A binder at this site on the anti-anti-sigma factor from Oleiphilus sp. HI0079 faced a mixed chemical problem: nonpolar helical side chains lay among acidic and basic groups and flanking loops, so covering the former risked burying the latter without partners. All structures and effects came from computation, and none was measured experimentally.

Target sequence: MSQCKVLQADCSGVYILKLVGEVRLNACSTIDSVIEKISENPNFRSLVVDLSETDHLDSTTLGMLAKLAVKAKEKSHFLPSIVSTNPDVTRIVESMGFDSVFVITKEPIESEADLAELEQTPLQEDEMRQTVLNAHKVLMDINENNHDKFRDLVDALQGSDVVATKAS

Starting nanobody (VHH): EVQLVESGGGLVQPGGSLRLSCTASGMIGKMLAMGWYRQAPGNQRELAATISGSGGTNYADSVKGRFTISRDKNTVYLQMNSLKPEDTAVYYCHLIGFDEYGDIYQYWGQGTQVTVSS

Modelled complex:
Amino acid sequence: MSQCKVLQADCSGVYILKLVGEVRLNACSTIDSVIEKISENPNFRSLVVDLSETDHLDSTTLGMLAKLAVKAKEKSHFLPSIVSTNPDVTRIVESMGFDSVFVITKEPIESEADLAELEQTPLQEDEMRQTVLNAHKVLMDINENNHDKFRDLVDALQGSDVVATKAS
Amino acid sequence: EVQLVESGGGLVQPGGSLRLSCTASGMIGKMLAMGWYRQAPGNQRELAATISGSGGTNYADSVKGRFTISRDKNTVYLQMNSLKPEDTAVYYCHLIGFDEYGDIYQYWGQGTQVTVSS
């Protein structure tokens, strides 16, 4: 049974995020916390996402990585990097249009940083829906193929009417 | 393996009513949303109505006030009242849930024909 770990290090403004195992929805709140760290870090220089020990990524996690990439590019003014050494994982990220969001490389990172594991917090039902919705909205913005692929999912989850319809 | 079984379609006169049902089986974990999309010949598939796991509903503008979606466990119902010829379409059950590997996935039923004509 694969365990999912989210590891991080900040090496003089080079932020390393490493995803280990089968990375799914429960890791997404942790990725959101990383987005906040980058936003608040005046010394941020660049982001590297290390997928060299990743066995699987779901579309929600991919959307959260894209959200992180947008933030990193805003701060650094260039595309962040992904390290992907598993051809199956590389095919997944490329199929989602990630070559326009990350610089994808196959060279493993030299492991001199002390990586620290980030805590993963389970999502409540409404948090889960909103996370899935937001992640797929980001994926839809990458290209037209993603837009077509995820339109029905986003439409089905887009429910701003819950409060309004219950008031009537 | 997740399966969606639809029923309730048919032929009805304008102004009539139909009730669609869809039962989901083989799910792993909770559904995020379930509902109905429809597709008329030559058109793109469009949302008709959805209900979330928490009970929130979403309707296309073209059906608001005439269609009502409800859920009982793993079955969703679409009550369609005041039917119009433009409601003629194949109605597809749609589920957002988890596949056998635990990934978020969209599931579609086989479709049920609704025909509104005199």
């Amino acid at each position: 049974m694969s365990q999912c770990k989210v590891l991080q290090a900040d090496c003089s403004g080079v932020y390393i995020l490493k995803l280990v195992g089968e990375v799914r929805l429960n890791a997404c709140s942790t990725i959101d916390s990383v987005i906040e760290k980058i936003s608040e870090n005046p010394n941020f220089r660049s982001l590297v996402v290390d997928l060299s020990e990743t066995d699987h990524l779901d579309s929600t996690t991919l959307g959260m990585l894209a959200k992180l990439a947008v933030k990193a590019k805003e701060k650094s003014h260039f595309l962040p990097s992904i390290v992907s050494t598993n051809p199956d994982v590389t095919r997944i990220v490329e199929s989602m249009g990630f070559d326009s969001v990350f610089v994808i490389t196959k060279e493993p990172i030299e492991s001199e940083a002390d990586l620290a594991e980030l805590e993963q917090t389970p999502l409540q039902e409404d948090e889960m829906r909103q996370t899935v919705l937001n992640a797929h909205k980001v994926l839809m913005d990458i290209n037209e193929n993603n837009h077509d692929k995820f339109r029905d999912l986003v439409d089905a989850l887009q429910g701003s009417d819950v409060v309004a319809t219950k008031a009537s | 393996e997740v399966q969606l079984v639809e029923s309730g379609g048919g032929l009805v006169q304008p102004g009539g009513s139909l009730r669609l049902s869809c039962t989901a089986s083989g799910m792993i974990g909770k559904m995020l949303a379930m509902g109905w999309y429809r597709q008329a010949p030559g058109n793109q598939r469009e949302l008709a109505a959805t209900i979330s796991g928490s009970g929130g509903t979403n309707y296309a503008d073209s059906v608001k006030g005439r269609f009502t979606i409800s859920r009982d466990k793993n079955t969703v119902y679409l009550q369609m009242n005041s039917l119009k010829p433009e409601d003629t379409a194949v109605y597809y059950c749609h589920l957002i849930g988890f596949d056998e590997y635990g990934d978020i996935y969209q599931y579609w039923g086989q479709g049920t024909q609704v025909t509104v004509s005199s």

Residues were numbered sequentially along each chain, not by an antibody scheme. All mutations were in the binder, and each mutant was built on and compared with the reference, the best design up to that point.

The first mutation was Tyr101 to Trp, in CDR3, where the backbone hydrogen-bonded to target Arg24. Predicted binding was about unchanged, and the reference was kept. Trp made the same bond, which probably depended little on the ring.

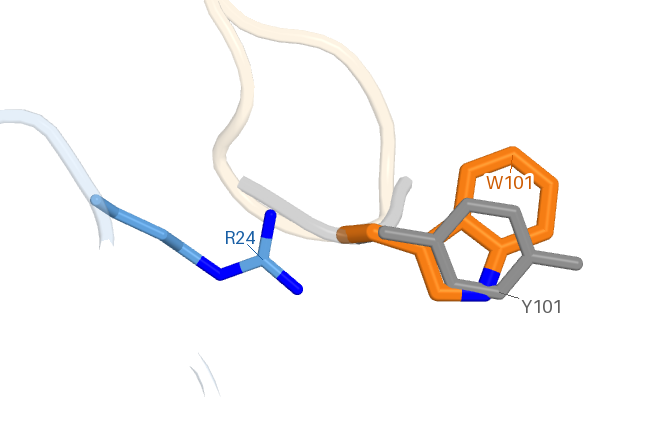
Tyr101 to Trp beside target Arg24, with the old side chain gray, the new one orange and target residues blue. Each close-up shows one of several predicted models, with close polar atoms joined by dashes; the text counts only contacts that most of the models share.

Leu32 to Ala shortened a CDR1 side chain that rested against target Met128 and Val132. The calculation disfavored this mutant. Ala only grazed target Arg129 and Leu157, and CDR3 lost hydrogen bonds to target Arg24 and His56. A methyl group was probably too small to fill this nonpolar space.

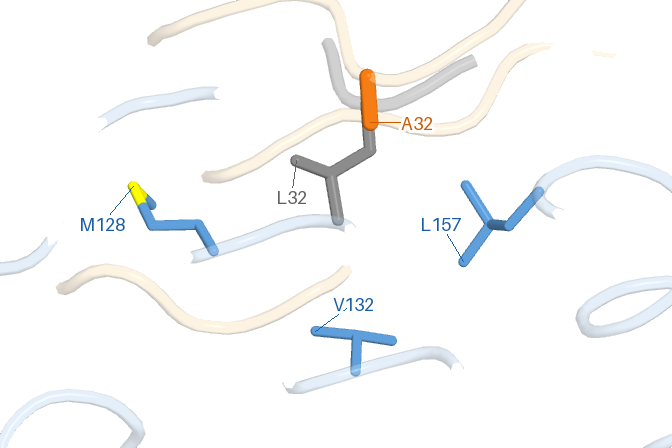
Leu32 to Ala, with target Met128, Val132 and Leu157.

Gly56 to Val, in CDR2, was paired with Gln106 to Asn, in CDR3. Gly56 had no persistent contact, while Gln106 lay against target Leu153 and hydrogen-bonded to its backbone. The pair was neither favored nor disfavored and was not retained. Val reached target Arg129, but the shorter Asn lost the hydrogen bond; the effects may have cancelled, or both been small.

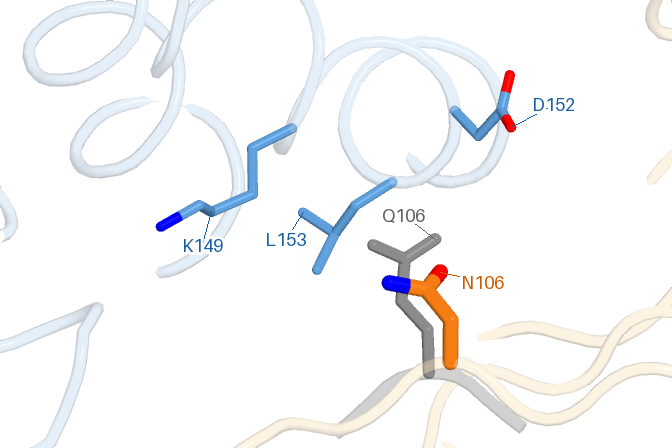
Gln106 to Asn, with target Lys149, Asp152 and Leu153.

Phe98 to Tyr added a hydroxyl to a CDR3 ring that contacted target Leu25 and Met128. This mutant was predicted to bind worse. Tyr kept Met128 but lost Leu25, and binder Tyr101 lost its bond to target Arg24. The polar tip probably fitted poorly beside the leucine.

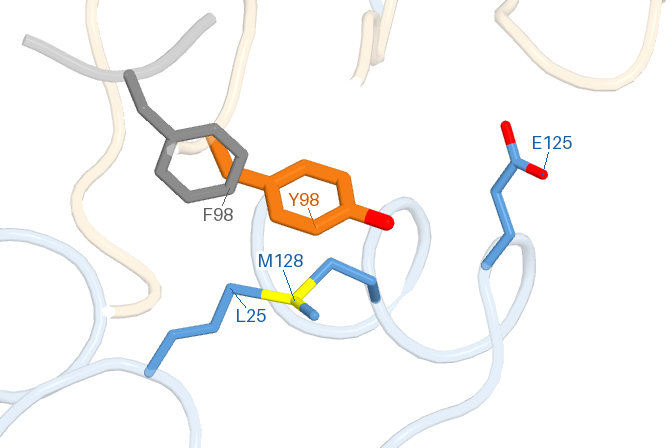
Phe98 to Tyr, with target Leu25, Glu125 and Met128.

One mutant combined Lys30 to Tyr, Tyr101 to Asp and Ile104 to Met. Lys30 in CDR1 had brushed target Glu125, the Tyr101 backbone had bonded to target Arg24, and Ile104 in CDR3 had covered target Val132. It was strongly disfavored by the calculation. Tyr30 met target Met128, Asp101 scarcely reached Arg24, and Met104 exchanged Val132 for target Leu153. Binder Asp103 also lost its bond to target His56. Disturbed CDR3 anchoring was a plausible cause, but no single mutation could be blamed.

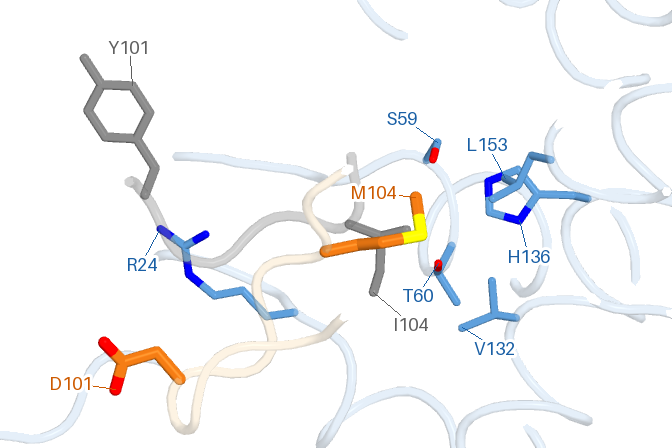
Ile104 to Met and Tyr101 to Asp, with target residues including Arg24, Val132 and Leu153.

Gly53 to Lys, Ile96 to Tyr and Asp103 to Gly came together. Gly53 in CDR2 had skimmed target Glu125, and Ile96 in CDR3 had contacted target Leu153 and Leu157. Asp103 had formed a salt bridge with target Arg24 and a hydrogen bond with His56, despite the nearby like charge of Asp58. The mutant was predicted to bind worse. Lys53 paired with Glu125, Tyr96 bonded to the Leu153 backbone but left Leu157, and Gly103 made only a backbone bond to Asp58. The binder shifted, pulling its Leu32 off target Met128 and Val132. The new polar contacts apparently did not repay these losses.

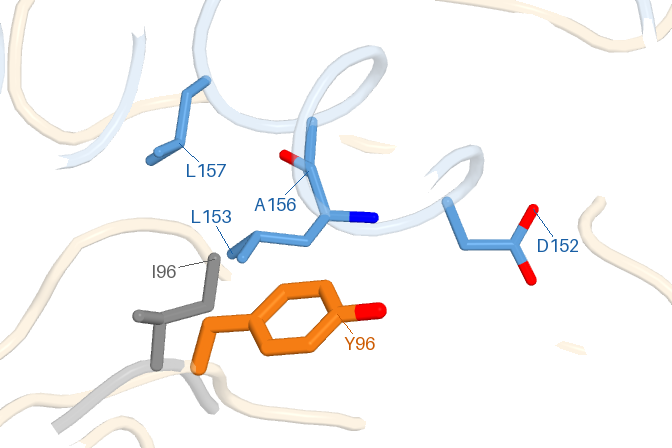
Ile96 to Tyr, with target Asp152, Leu153, Ala156 and Leu157.

In CDR2, Ser54 to Val accompanied Asn58 to Ser. Ser54 had lain loosely by target Glu125 and Asp126, and Asn58 had hydrogen-bonded to the backbone of target Asp155. The calculation found little difference, leaving the reference in place. Val54 settled against Glu125, while Ser58 gave up the bond and touched target Gly159, suggesting that this bond was dispensable.

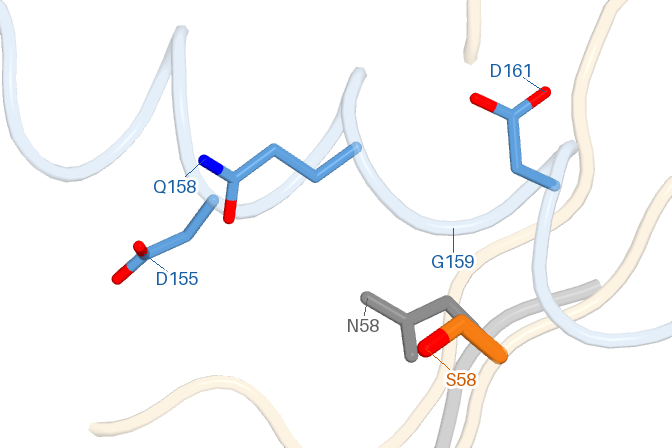
Asn58 to Ser, with target Asp155, Gln158, Gly159 and Asp161.

Asn58 to Gln lengthened that same partner of the target Asp155 backbone. Predicted binding again stayed level, and the mutation was set aside. Gln preserved the bond and added contact with target Gly159, so the position appeared tolerant of polar side chains of different lengths.

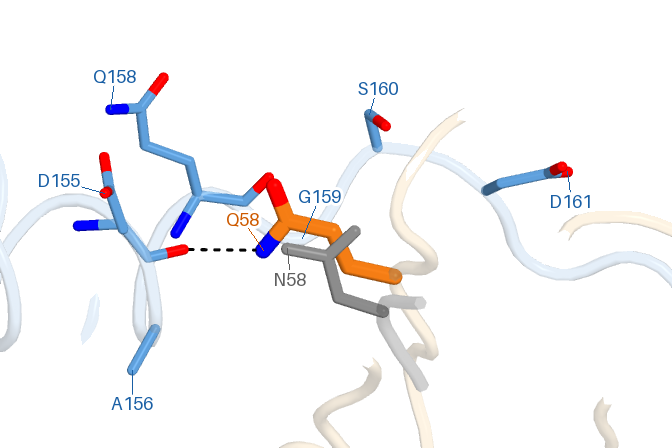
Asn58 to Gln, with target Asp155 through Asp161.

Met31 to Ile was combined with Tyr101 to Asp. Met31 in CDR1 had only marginal contact with target Glu125, and Tyr101 had its backbone bond to target Arg24. Favored by the calculation, this mutant became the reference. Both contacts remained much as before, while binder Leu32 and Phe98 lost target Met128, so the contacts did not explain the gain. A carboxylate near Arg24 may have helped electrostatically, although Asp101 had also been in the strongly disfavored triple mutant and was never tested alone.

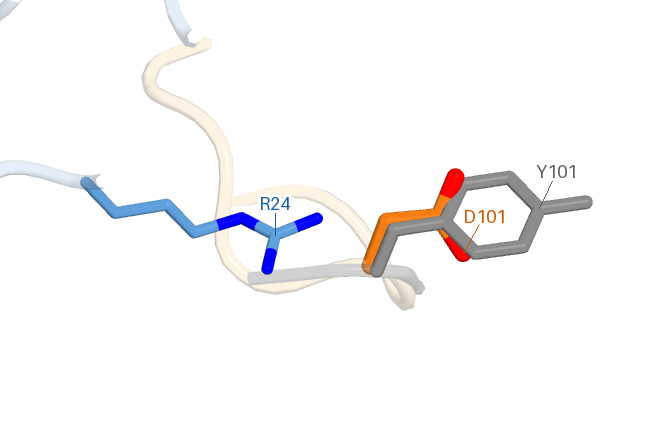
Tyr101 to Asp, with target Arg24.

Thr50 to Met replaced a CDR2 residue that sat against target Ala156 and hydrogen-bonded to its backbone. The mutant was predicted to bind far worse. Met still touched Ala156 but could not make the bond. It probably left a backbone group without a partner and crowded a close-fitting spot.

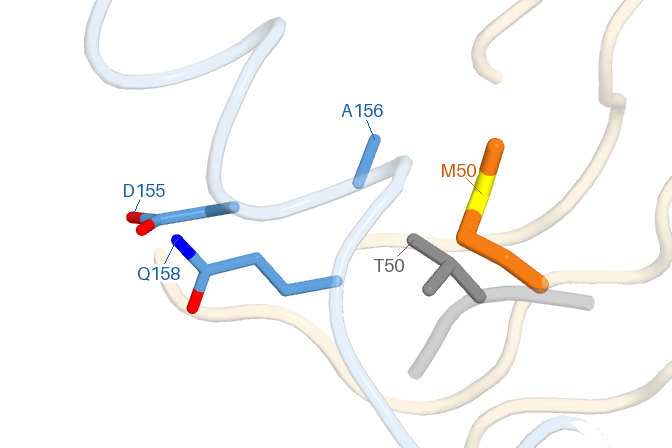
Thr50 to Met, with target Asp155, Ala156 and Gln158.

Ser52 to Val altered a CDR2 residue that only just reached target Arg129. The calculation favored it, and it was carried into the reference. Val nestled against target Arg129, Leu157 and Gly159, and binder Leu47 gained contact with target Asp155. The branched nonpolar side chain probably filled space that serine had left open.

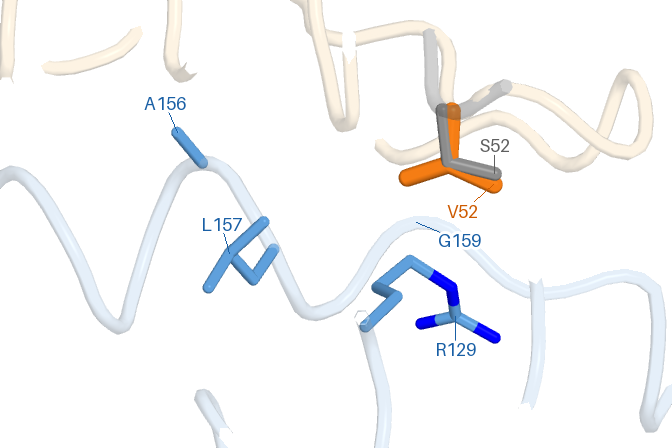
Ser52 to Val, with target Arg129, Ala156, Leu157 and Gly159.

Lys30 to Val was tested with Phe98 to Leu; Lys30 had grazed target Glu125, and Phe98 had rested on target Leu25. Worse binding was predicted. Val30 lay against Glu125 and Leu98 reached both Leu25 and target Met128, but binder Asp101 lost its backbone bond to target Arg24. The phenyl ring may have helped position CDR3, though the two mutations were not separated.

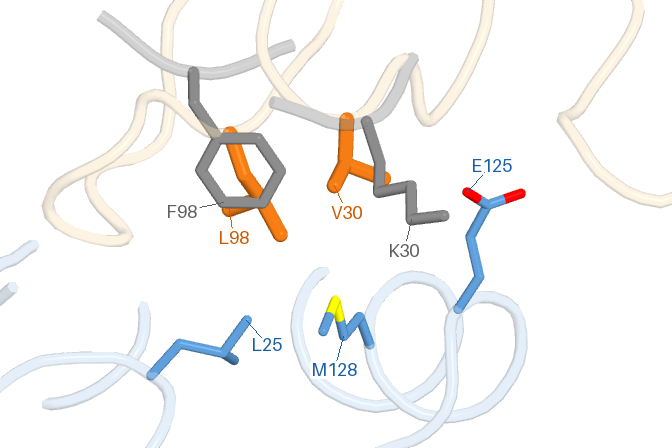
Phe98 to Leu and Lys30 to Val, with target Leu25, Glu125 and Met128.

Another mutant joined Phe98 to Leu, Asp103 to Glu and Ile104 to Pro. The original residues had engaged target Leu25, the Arg24 and His56 pair, and Val132, respectively. The combination was disfavored. Leu98 and Pro104 kept their nonpolar partners, and Glu103 bonded to the backbone of target Ser59, but it lost Arg24 and His56 while staying near target Asp58. The longer acid may thus have kept the repulsion without the compensating salt bridge.

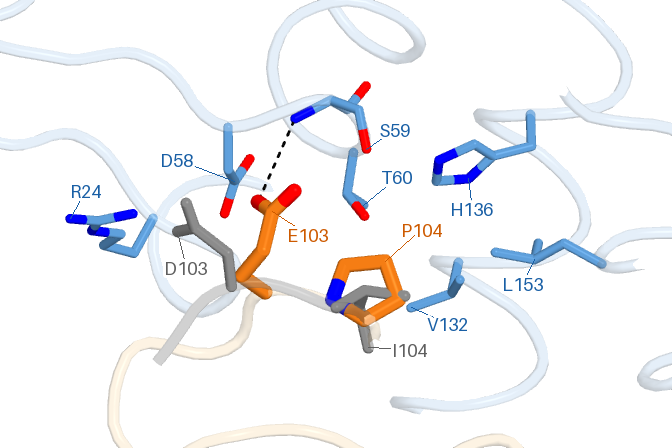
Asp103 to Glu and Ile104 to Pro, with target residues including Arg24, Asp58, Ser59 and Val132.

Asp103 to Glu and Ile104 to Pro were then combined with Gly53 to Ser, at positions that had contacted target Arg24 and His56, Val132 and, lightly, Glu125. This mutant too was predicted to bind worse. Ser53 met Glu125, Pro104 kept Val132, and Glu103 again traded Arg24 and His56 for target Ser59. The recurrence with Phe98 intact pointed to the shared mutations, without distinguishing the displaced charge from proline's constraint on the loop.

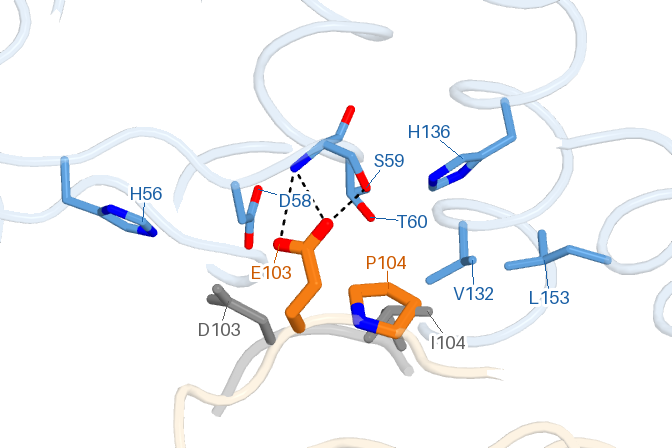
Asp103 to Glu and Ile104 to Pro, with target residues including His56, Asp58, Ser59 and Val132.

Lys30 to Val was also tried with Ile96 to Val and Glu100 to Arg. Lys30 had brushed target Glu125, Ile96 had covered target Leu153 and Leu157, and Glu100 in CDR3 had no lasting contact. The mutant was predicted to bind better and became the reference. Val30 contacted Glu125, Val96 kept both leucines, and Arg100 stayed clear of the target. Binder Gln44 and Gln106 regained hydrogen bonds to target Arg151 and the Leu153 backbone, respectively. The smaller Val96 may have allowed closer seating, but credit could not be divided. The result also made Leu98 the likelier liability in the earlier Val30 mutant.

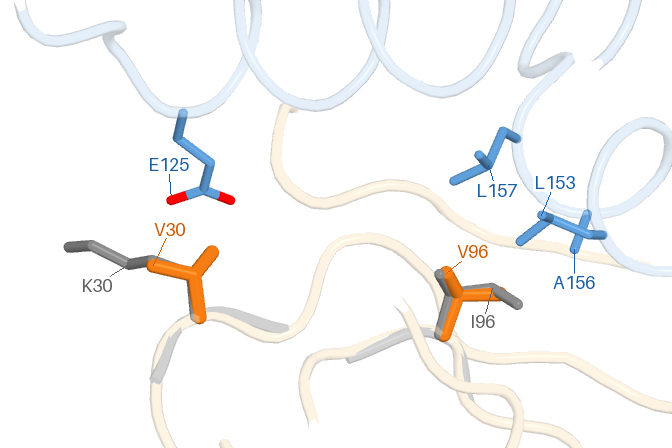
Ile96 to Val and Lys30 to Val, with target Glu125, Leu153, Ala156 and Leu157.

This design, carrying Val30, Ile31, Val52, Val96, Arg100 and Asp101, was the best overall. It was predicted to bind far better than the starting nanobody, with a confidently modelled interface.

Final sequence: EVQLVESGGGLVQPGGSLRLSCTASGMIGVILAMGWYRQAPGNQRELAATIVGSGGTNYADSVKGRFTISRDKNTVYLQMNSLKPEDTAVYYCHLVGFDRDGDIYQYWGQGTQVTVSS

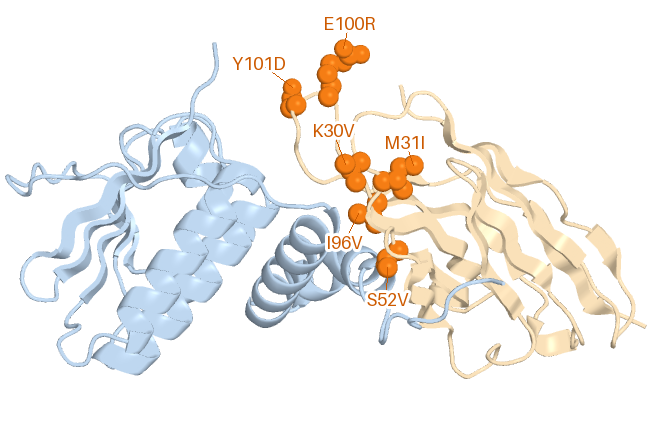
The final complex, with the target pale blue, the binder pale orange and side chains differing from the start as orange spheres.

Taken together, the predictions favored close-fitting nonpolar side chains held among precisely placed polar ones. Single mutations gave the clearest preferences: a small hydroxyl-bearing Thr50 at the target Ala156 backbone, Val52 against target Arg129 and Leu157, leucine over alanine at binder position 32, and Phe98 without a hydroxyl beside target Leu25. Combined mutations suggested a compact aliphatic residue at binder position 96 over target Leu153 and Leu157, Ile104 on target Val132, and the short acid Asp103 between target Arg24 and His56. Framework Tyr37, Gln44, Arg45 and Trp108 engaged target Arg151 and Asp152 but were never varied, while binder positions 58 and 101 tolerated alternatives. The calculation disfavored a long nonpolar side chain at binder position 50 and every mutant that lengthened or removed the acid at 103, even when new contacts formed elsewhere.